Researcher: The target is an mRNA interferase from Streptosporangiaceae, and the binder is a 67-residue minibinder. The site is awkward because greasy patches sit beside arginines and lysines, next to exposed backbone that wants hydrogen-bonding partners. A binder has to cover the grease without stranding polar groups. Here are both chains.

Target sequence: MRVLQGEIWLTEFGQDVGNERSGRRPVLIISNDNFNDTIPGLTIVAPMTSRSRGWMSHVKVEPAATGLDRVSWIMTEQVRAVSRRRFMTQIGTASKETVAEVTDLMRKLL
Starting binder: MSKEEKEEIQIENLERAFDALLKERKKHKKKGKKVSLKSWKKYFSSLSEEFDPEEAEEFFELFFKMI

The predicted pose of the binder on its target:
């Protein structure tokens, strides 16, 4: 399954093998296409939330810009590696400008 | 163990290695510590010993081009 930078996927997080619980959250794929195509089964993502917290590391996105059903925030401080096997369904796409803003913030944190 | 199970274990190991690298990068950044690129490469190599050394270096380089 090929995924692209800027895609937003509903993603299953953080379960022990054999003791699964629902933990679904949208993520923005921030790894570039070369990373995604070269490293088998892995992406770098930033999880998203619908809760406004006013943190400088959060990037606000509008539903019209992403295809999501509500205003959301991309949590750049929670960047992590995620297996593509956790991706359930694509629910949106961020603009190139949003991806650039997120990656710029990520670089300040790394 | 099936082929699919081996691939799943490999992907999980890779996920863990990169996630650990990201956590260490954030930790050092918060403390204002400067760590050389060479040291980060060595750290990632220690997390990815079960990978082909050429693949591990390629993965590391792709990661650092992104950040």
């Amino acid at each position: 399954m090929r995924v692209l930078q800027g895609e937003i996927w509903l993603t299953e997080f953080g379960q022990d093998v054999g003791n699964e619980r629902s933990g679904r959250r949208p993520v923005l794929i921030i790894s570039n296409d070369n990373f995604n195509d070269t490293i088998p089964g892995l992406t770098i993502v930033a999880p998203m939330t619908s809760r406004s917290r006013g943190w400088m590391s959060h990037v606000k996105v509008e539903p019209a810009a992403t295809g999501l059903d509500r205003v959301s925030w991309i949590m750049t401080e929670q960047v992590r590696a995620v297996s593509r096997r956790r991706f359930m369904t694509q629910i949106g796409t961020a603009s190139k400008e949003t991806v650039a803003e997120v990656t710029d913030l990520m670089r300040k944190l790394l | 163990m099936s082929k699919e199970e081996k691939e799943e274990i490999q992907i999980e190991n890779l996920e863990r290695a990169f996630d650990a690298l990201l956590k260490e990068r954030k930790k050092h950044k918060k403390k204002g510590k400067k760590v050389s690129l060479k040291s980060w490469k060595k750290y990632f190599s220690s997390l990815s010993e079960e990978f082909d050394p050429e693949e591990a270096e390629e993965f590391f380089e792709l990661f650092f081009k992104m950040i």

Modeller: One caution first: the structures, and every gain or loss in binding we discuss, are computed by a prediction model, not measured at the bench. The start lays helix 1 and helix 3 across the site.

Researcher: Take E15S/K26Q, both in helix 1. Binder E15 touches the target's L42 and V82, hydrogen-bonds to the backbone of S83 and pairs with R86. K26 reaches the backbone of E77 and V79 and lies along L110. What happens?

Modeller: The modelled interaction gets weaker, so the start remains the best design so far. S15 now meets only A81, including its backbone, and Q26 keeps just the E77 bond. Serine is probably too small to cover L42.

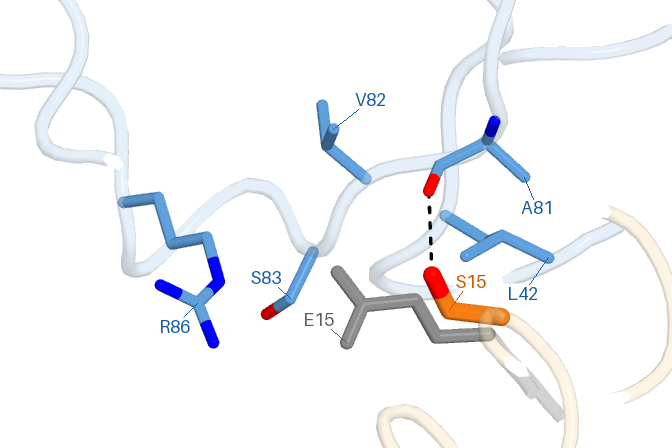
E15S on the binder, with the old side chain gray, the new one orange and target residues L42, A81, V82, S83 and R86 blue. In every panel, a dashed line is a polar contact in that particular model; a bond that most other predictions lack is treated as absent in the text.

Researcher: Now E8M/F18H, also in helix 1. E8 forms a salt bridge with the target's R85, and F18 sits against I39 and L42.

Modeller: This mutant is predicted to be strongly deleterious and is dropped. The model settles on no reliable placement, so new contacts can't be read. Histidine is more polar than phenylalanine, which may suit the greasy I39 and L42 poorly, but E8M changed too.

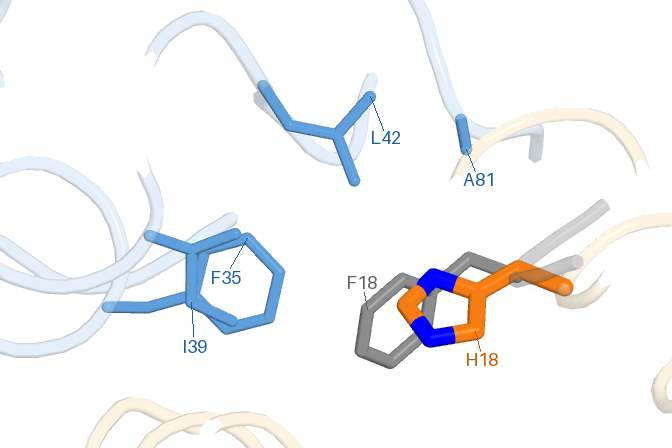
F18H laid onto the earlier design's pose, near target residues F35, I39, L42 and A81.

Researcher: What about R25M/M66Y? R25 in helix 1 bonds to the backbone of the target's L110 and rests on it. M66, near the end of helix 3, touches S31 and I44, while its own backbone bonds to R107.

Modeller: It is expected to be a weaker binder, and the start stands. M25 still covers L110. Y66 keeps the R107 bond but swaps I44 for N32; its bulkier, polar-tipped ring may fit less well there than methionine.

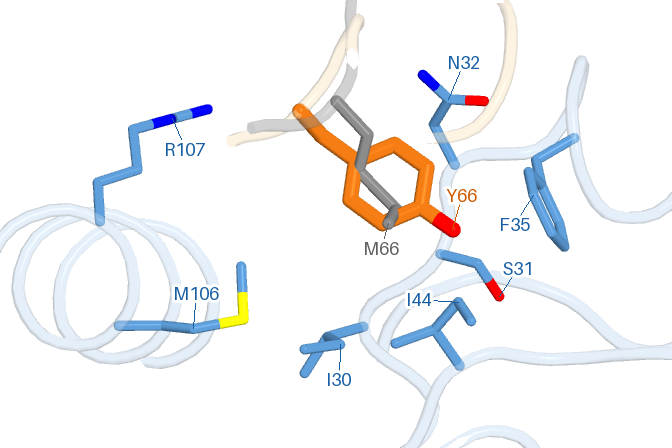
M66Y on the binder, beside target residues S31, N32, I44 and R107.

Researcher: Then E8R/L14V/R25F/F59Y. E8 pairs with R85, L14 covers I39 and L42, R25 holds L110, and F59 in helix 3 sits on the target's I39 and P40.

Modeller: The prediction is again deleterious, and nothing is carried forward. R8 and V14 keep only marginal contact with their old partners, F25 stays on L110, and Y59 keeps I39 but not P40. Valine's shorter side chain may leave I39 and L42 poorly covered, though four mutations came together.

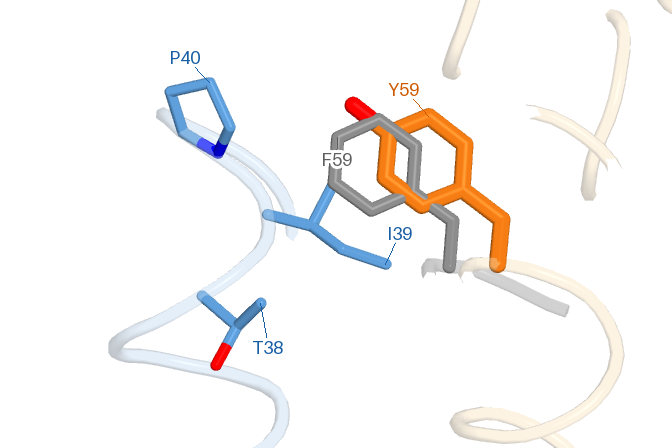
F59Y on the binder, beside target residues T38, I39 and P40.

Researcher: Consider R25K/F63Y/M66H. R25 bonds to L110's backbone, F63 in helix 3 only grazes the target's F35, and M66 meets S31 and I44.

Modeller: The modelled interaction gets much weaker, so the start is kept. With no dependable pose, there are no new contacts to compare. Polar histidine near I44 is one possible cause; the mutant can't separate it from the other two.

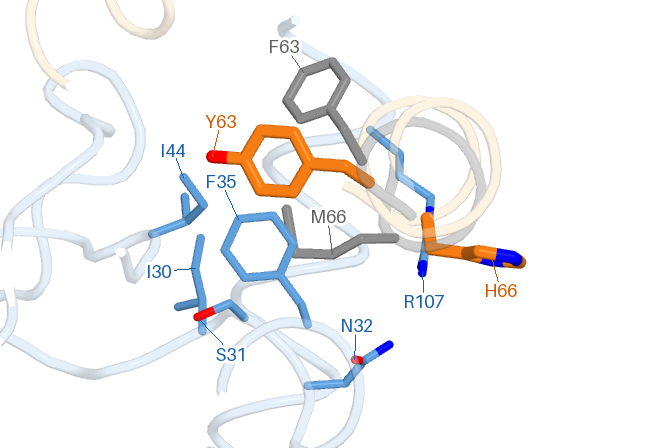
M66H and F63Y on the binder, near target residues S31, F35, I44 and R107.

Researcher: And D19E/K29V, in helix 1? D19 lies at the fringe of the target's R80 and A81, while K29 stretches along L109 and L110.

Modeller: That one is expected to be a far weaker binder and is set aside. Its placement is too uncertain to interpret. Valine lacks lysine's long chain, so it may not reach the two leucines.

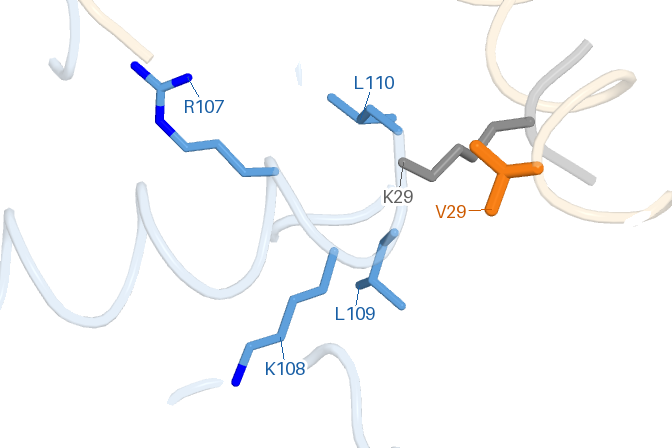
K29V on the binder, near target residues R107, K108, L109 and L110.

Researcher: Next, E8I/I11A/K29E. E8 pairs with R85, I11 covers the target's G41, and K29 lies against L109 and L110.

Modeller: Strongly deleterious, by the prediction, and the start still leads. Again the model offers no trustworthy pose. Alanine gives up most of isoleucine's greasy bulk at position 11, a plausible but unisolated cause.

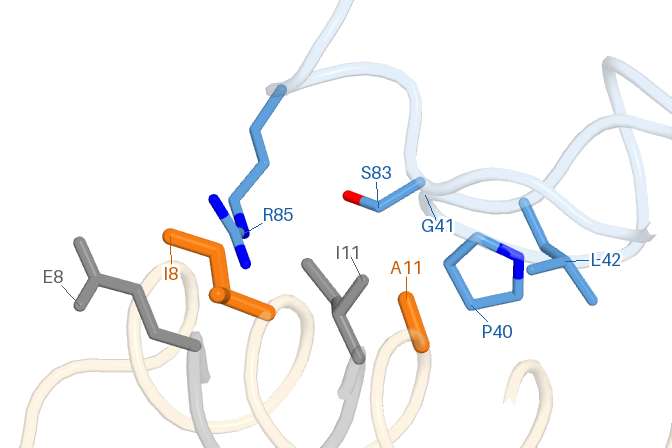
I11A and E8I on the binder, near target residues P40, G41, L42, S83 and R85.

Researcher: How about E15K/F59V/F63Y/I67V? E15 touches L42 and V82 and pairs with R86; F59 covers I39 and P40; F63 grazes F35. I67, in the C-terminal loop, sits on the target's M106 and L110, with its backbone bonded to R107.

Modeller: The modelled interaction gets weaker, and the mutant is not kept. K15 meets L42 and A81, V59 loses the target, and Y63 only brushes L110. V67 moves to T103 and R107, keeping its backbone bond. Valine is probably too small to hold I39 and P40.

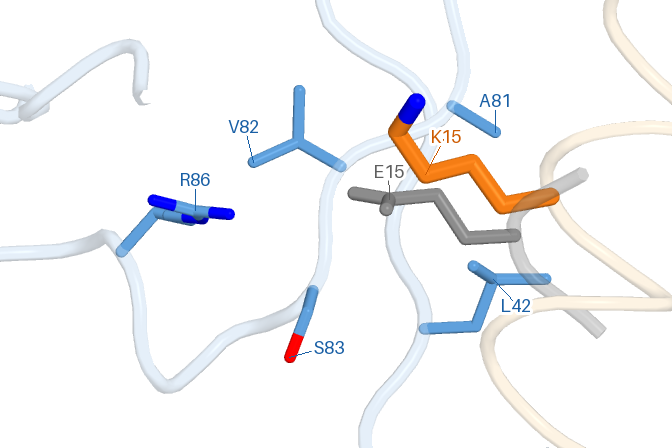
E15K on the binder, beside target residues L42, A81, V82, S83 and R86.

Researcher: Try R25M/F59Y as a pair. R25 bonds to L110's backbone and rests on it; F59 covers the target's I39 and P40.

Modeller: Here the modelled interaction gets much stronger, and both mutations are carried forward. M25 keeps L110, Y59 keeps I39 and P40, and binder F63 now reaches F35 and I44. Uncharged, flexible methionine may suit greasy L110 better than arginine, but the pair shares the credit.

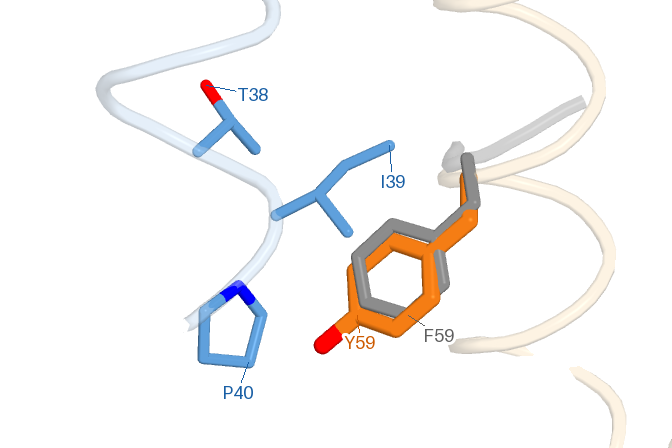
F59Y on the binder, beside target residues T38, I39 and P40.

Researcher: On that background, E4R/E15Y/D19H. E4 touches nothing on the target. E15 covers L42, V82 and S83 and pairs with R86. D19 now pairs with R80 and bonds to A81's backbone, but lies near the target's like-charged E20.

Modeller: It is expected to be a far weaker binder, so R25M/F59Y remains the best design so far. R4 is still idle, Y15 meets V17, L42, A81 and R80, and H19 bonds to E20. Losing the hold on A81's backbone may hurt.

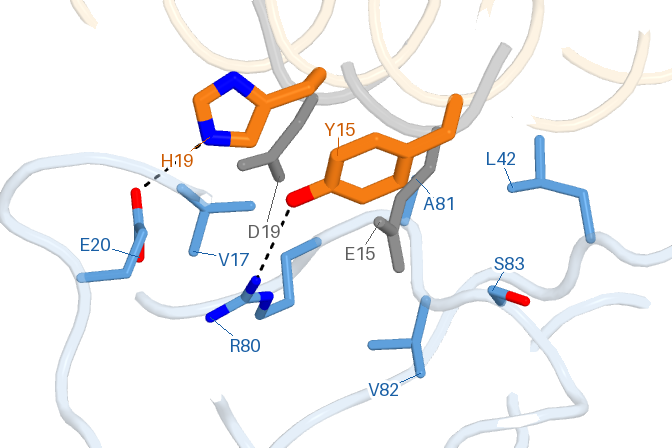
E15Y and D19H on the binder, beside target residues V17, E20, L42, R80 and A81.

Researcher: And E15N/K26A? E15 has the contacts just described; K26 bonds to the backbone of E77 and V79 and covers the target's V79 and L110.

Modeller: The prediction is strongly deleterious, with no change to the best design. The binder moves on the surface: N15 meets R80 and A81, A26 meets nothing, and binder L14 and F18 both leave I39. Alanine is probably too short to replace lysine's contacts.

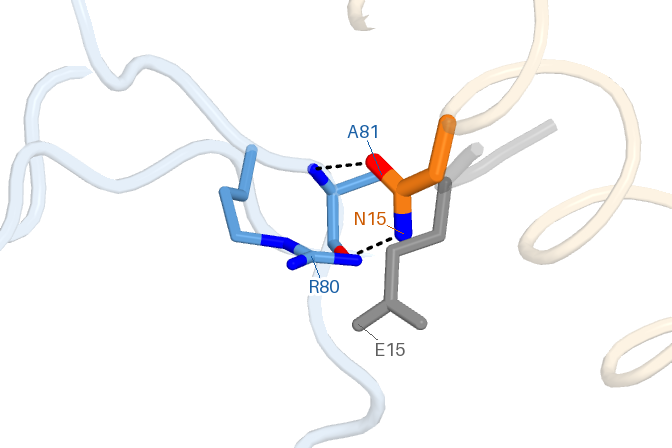
E15N with the old binder laid onto the new pose, beside target residues R80 and A81.

Researcher: Now E15N/D19N/L22I/K26H. E15, D19 and K26 have the contacts already given, and L22 touches the target's I44, V79, R80 and L110.

Modeller: This mutant is predicted to be beneficial and becomes the best design so far. N15 keeps L42 and gains A81; N19 still bonds to A81's backbone. I22 retains only R80, while H26 bonds to L109's backbone and covers L109 and L110. Asparagine at 19 likely helps by shedding the negative charge near E20, though four mutations share the result.

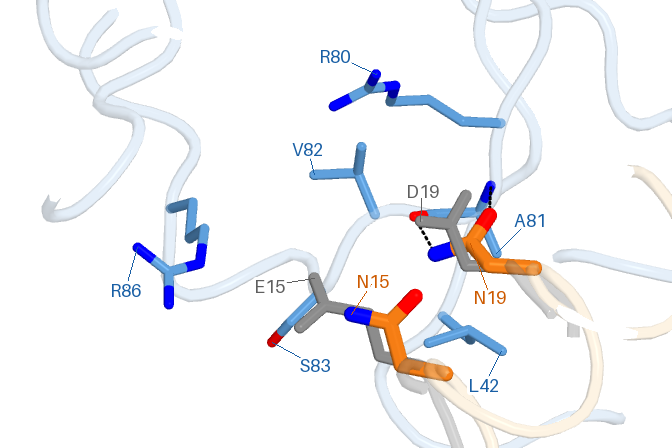
E15N and D19N on the binder, beside target residues L42, R80, A81, V82, S83 and R86.

Researcher: From there, H26E/L62Y. H26 holds L109 and L110; L62 in helix 3 nestles among the target's N34, F35, T38 and I39.

Modeller: The modelled interaction gets much weaker, and the mutant is discarded. No pose is firm enough to describe. Tyrosine may be too bulky for leucine's closely surrounded spot, but H26E is not ruled out.

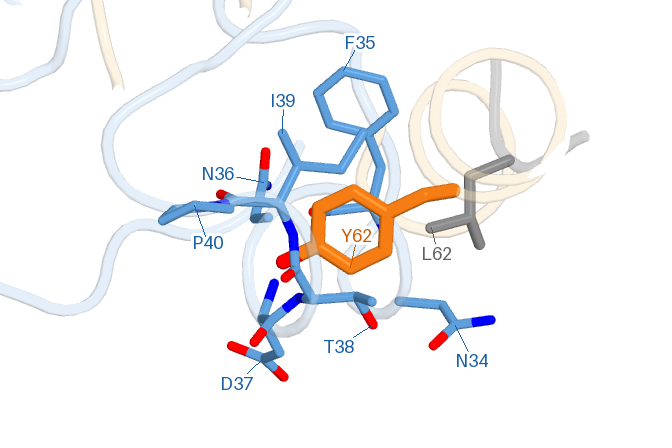
L62Y laid onto the earlier design's pose, near target residues N34, F35, T38, I39 and P40.

Researcher: What of N15F/F63Y/I67F? N15 touches L42 and A81, F63 touches I44, and I67 covers the target's M106 and L110.

Modeller: It is expected to be a far weaker binder, so the previous best stays. F15 adds V82, Y63 keeps I44, and F67 adds R107, yet H26 loses L109 and L110. Added bulk may crowd the site, but the contacts don't fully explain so large a drop.

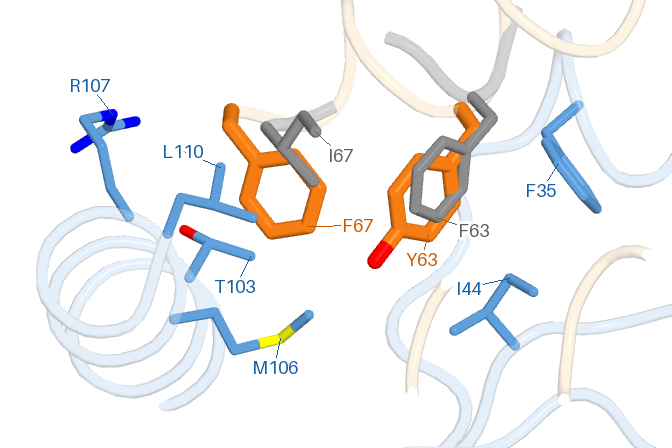
I67F and F63Y on the binder, beside target residues I44, M106, R107 and L110.

Researcher: Then E8L/E55T/M66I. E8 pairs with R85, E55 in helix 3 touches nothing, and M66 meets the target's S31, F35 and I44, with its backbone bonded to R107.

Modeller: Predicted to be beneficial, and all three are carried forward. L8 and T55 make no lasting contact; I66 keeps S31, F35 and the backbone bond but leaves I44. These contacts don't explain the gain.

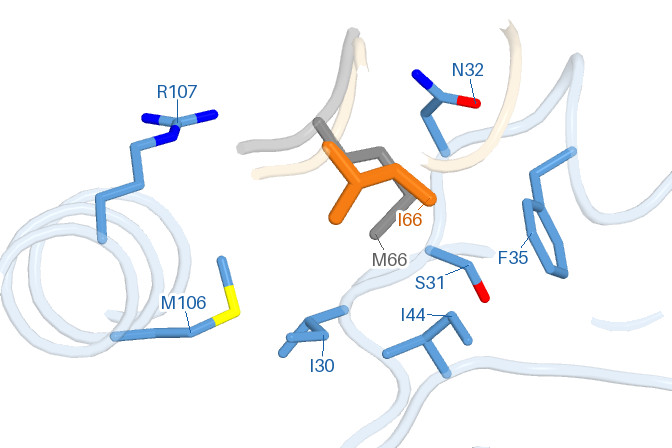
M66I on the binder, beside target residues S31, F35, I44 and R107.

Researcher: And A56P/F63I/K65D, all in helix 3? A56 is idle, F63 touches I44, and K65 skims the target's R107.

Modeller: The modelled interaction gets much weaker, and the mutant is rejected. The binder adopts a different pose: P56 and I63 touch nothing, and D65's backbone bonds to N32. Isoleucine lacks phenylalanine's broad ring, which may explain losing I44.

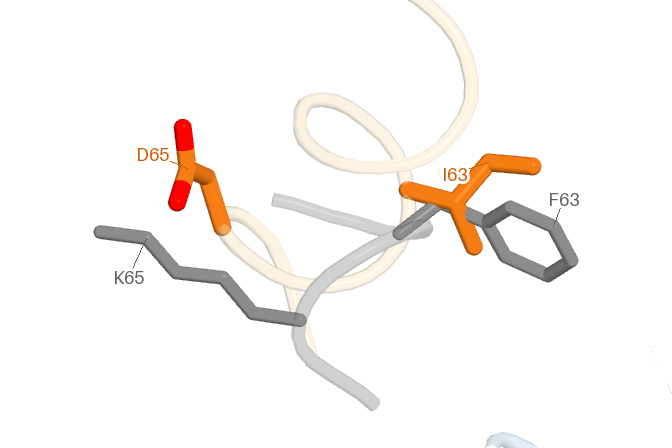
F63I and K65D, with the old binder laid onto the new pose and no target residue close enough to be drawn.

Researcher: So which design ends up best?

Modeller: The one carrying E8L/E55T/M66I on top of the earlier gains, with a far stronger modelled interaction than the start.

Final binder: MSKEEKELIQIENLNRAFNALIKEMHKHKKKGKKVSLKSWKKYFSSLSEEFDPETAEEYFELFFKII

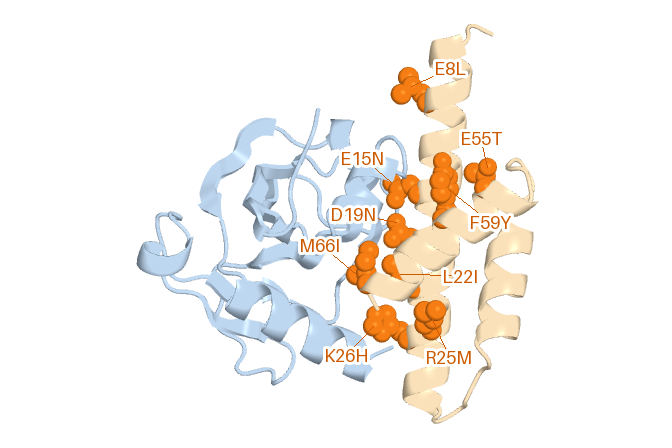
The whole final complex, with the target pale blue, the binder pale orange and the side chains changed from the start as orange spheres.

Researcher: What does this target want from a binder?

Modeller: The predictions favor a greasy core: I11, L14 and F18 over the target's I39, G41 and L42, with L62 and F63 beside F35 and I44. Every replacement tried there loses, including F63Y three times, though always in company. Position 59 wants an aromatic ring on I39 and P40; valine loses them.

Around that core, they favor compact, neutral polarity. N15 touches L42 and A81, and N19 holds A81's backbone; bulky or positively charged choices at 15 fare badly, but N15 also fails alongside K26A. Near the C-terminal end, M25, H26 and K29 cover L109 and L110, with H26 also bonding to backbone. I66 and I67 complete that edge, where the larger rings tried do poorly.

E8's salt bridge looks dispensable in the final setting, where E12 pairs with R85. Avoid trimming the greasy contacts, adding bulk where the fit is close, or putting polar groups into the core. Most mutations came in groups, so these are leanings, not proofs.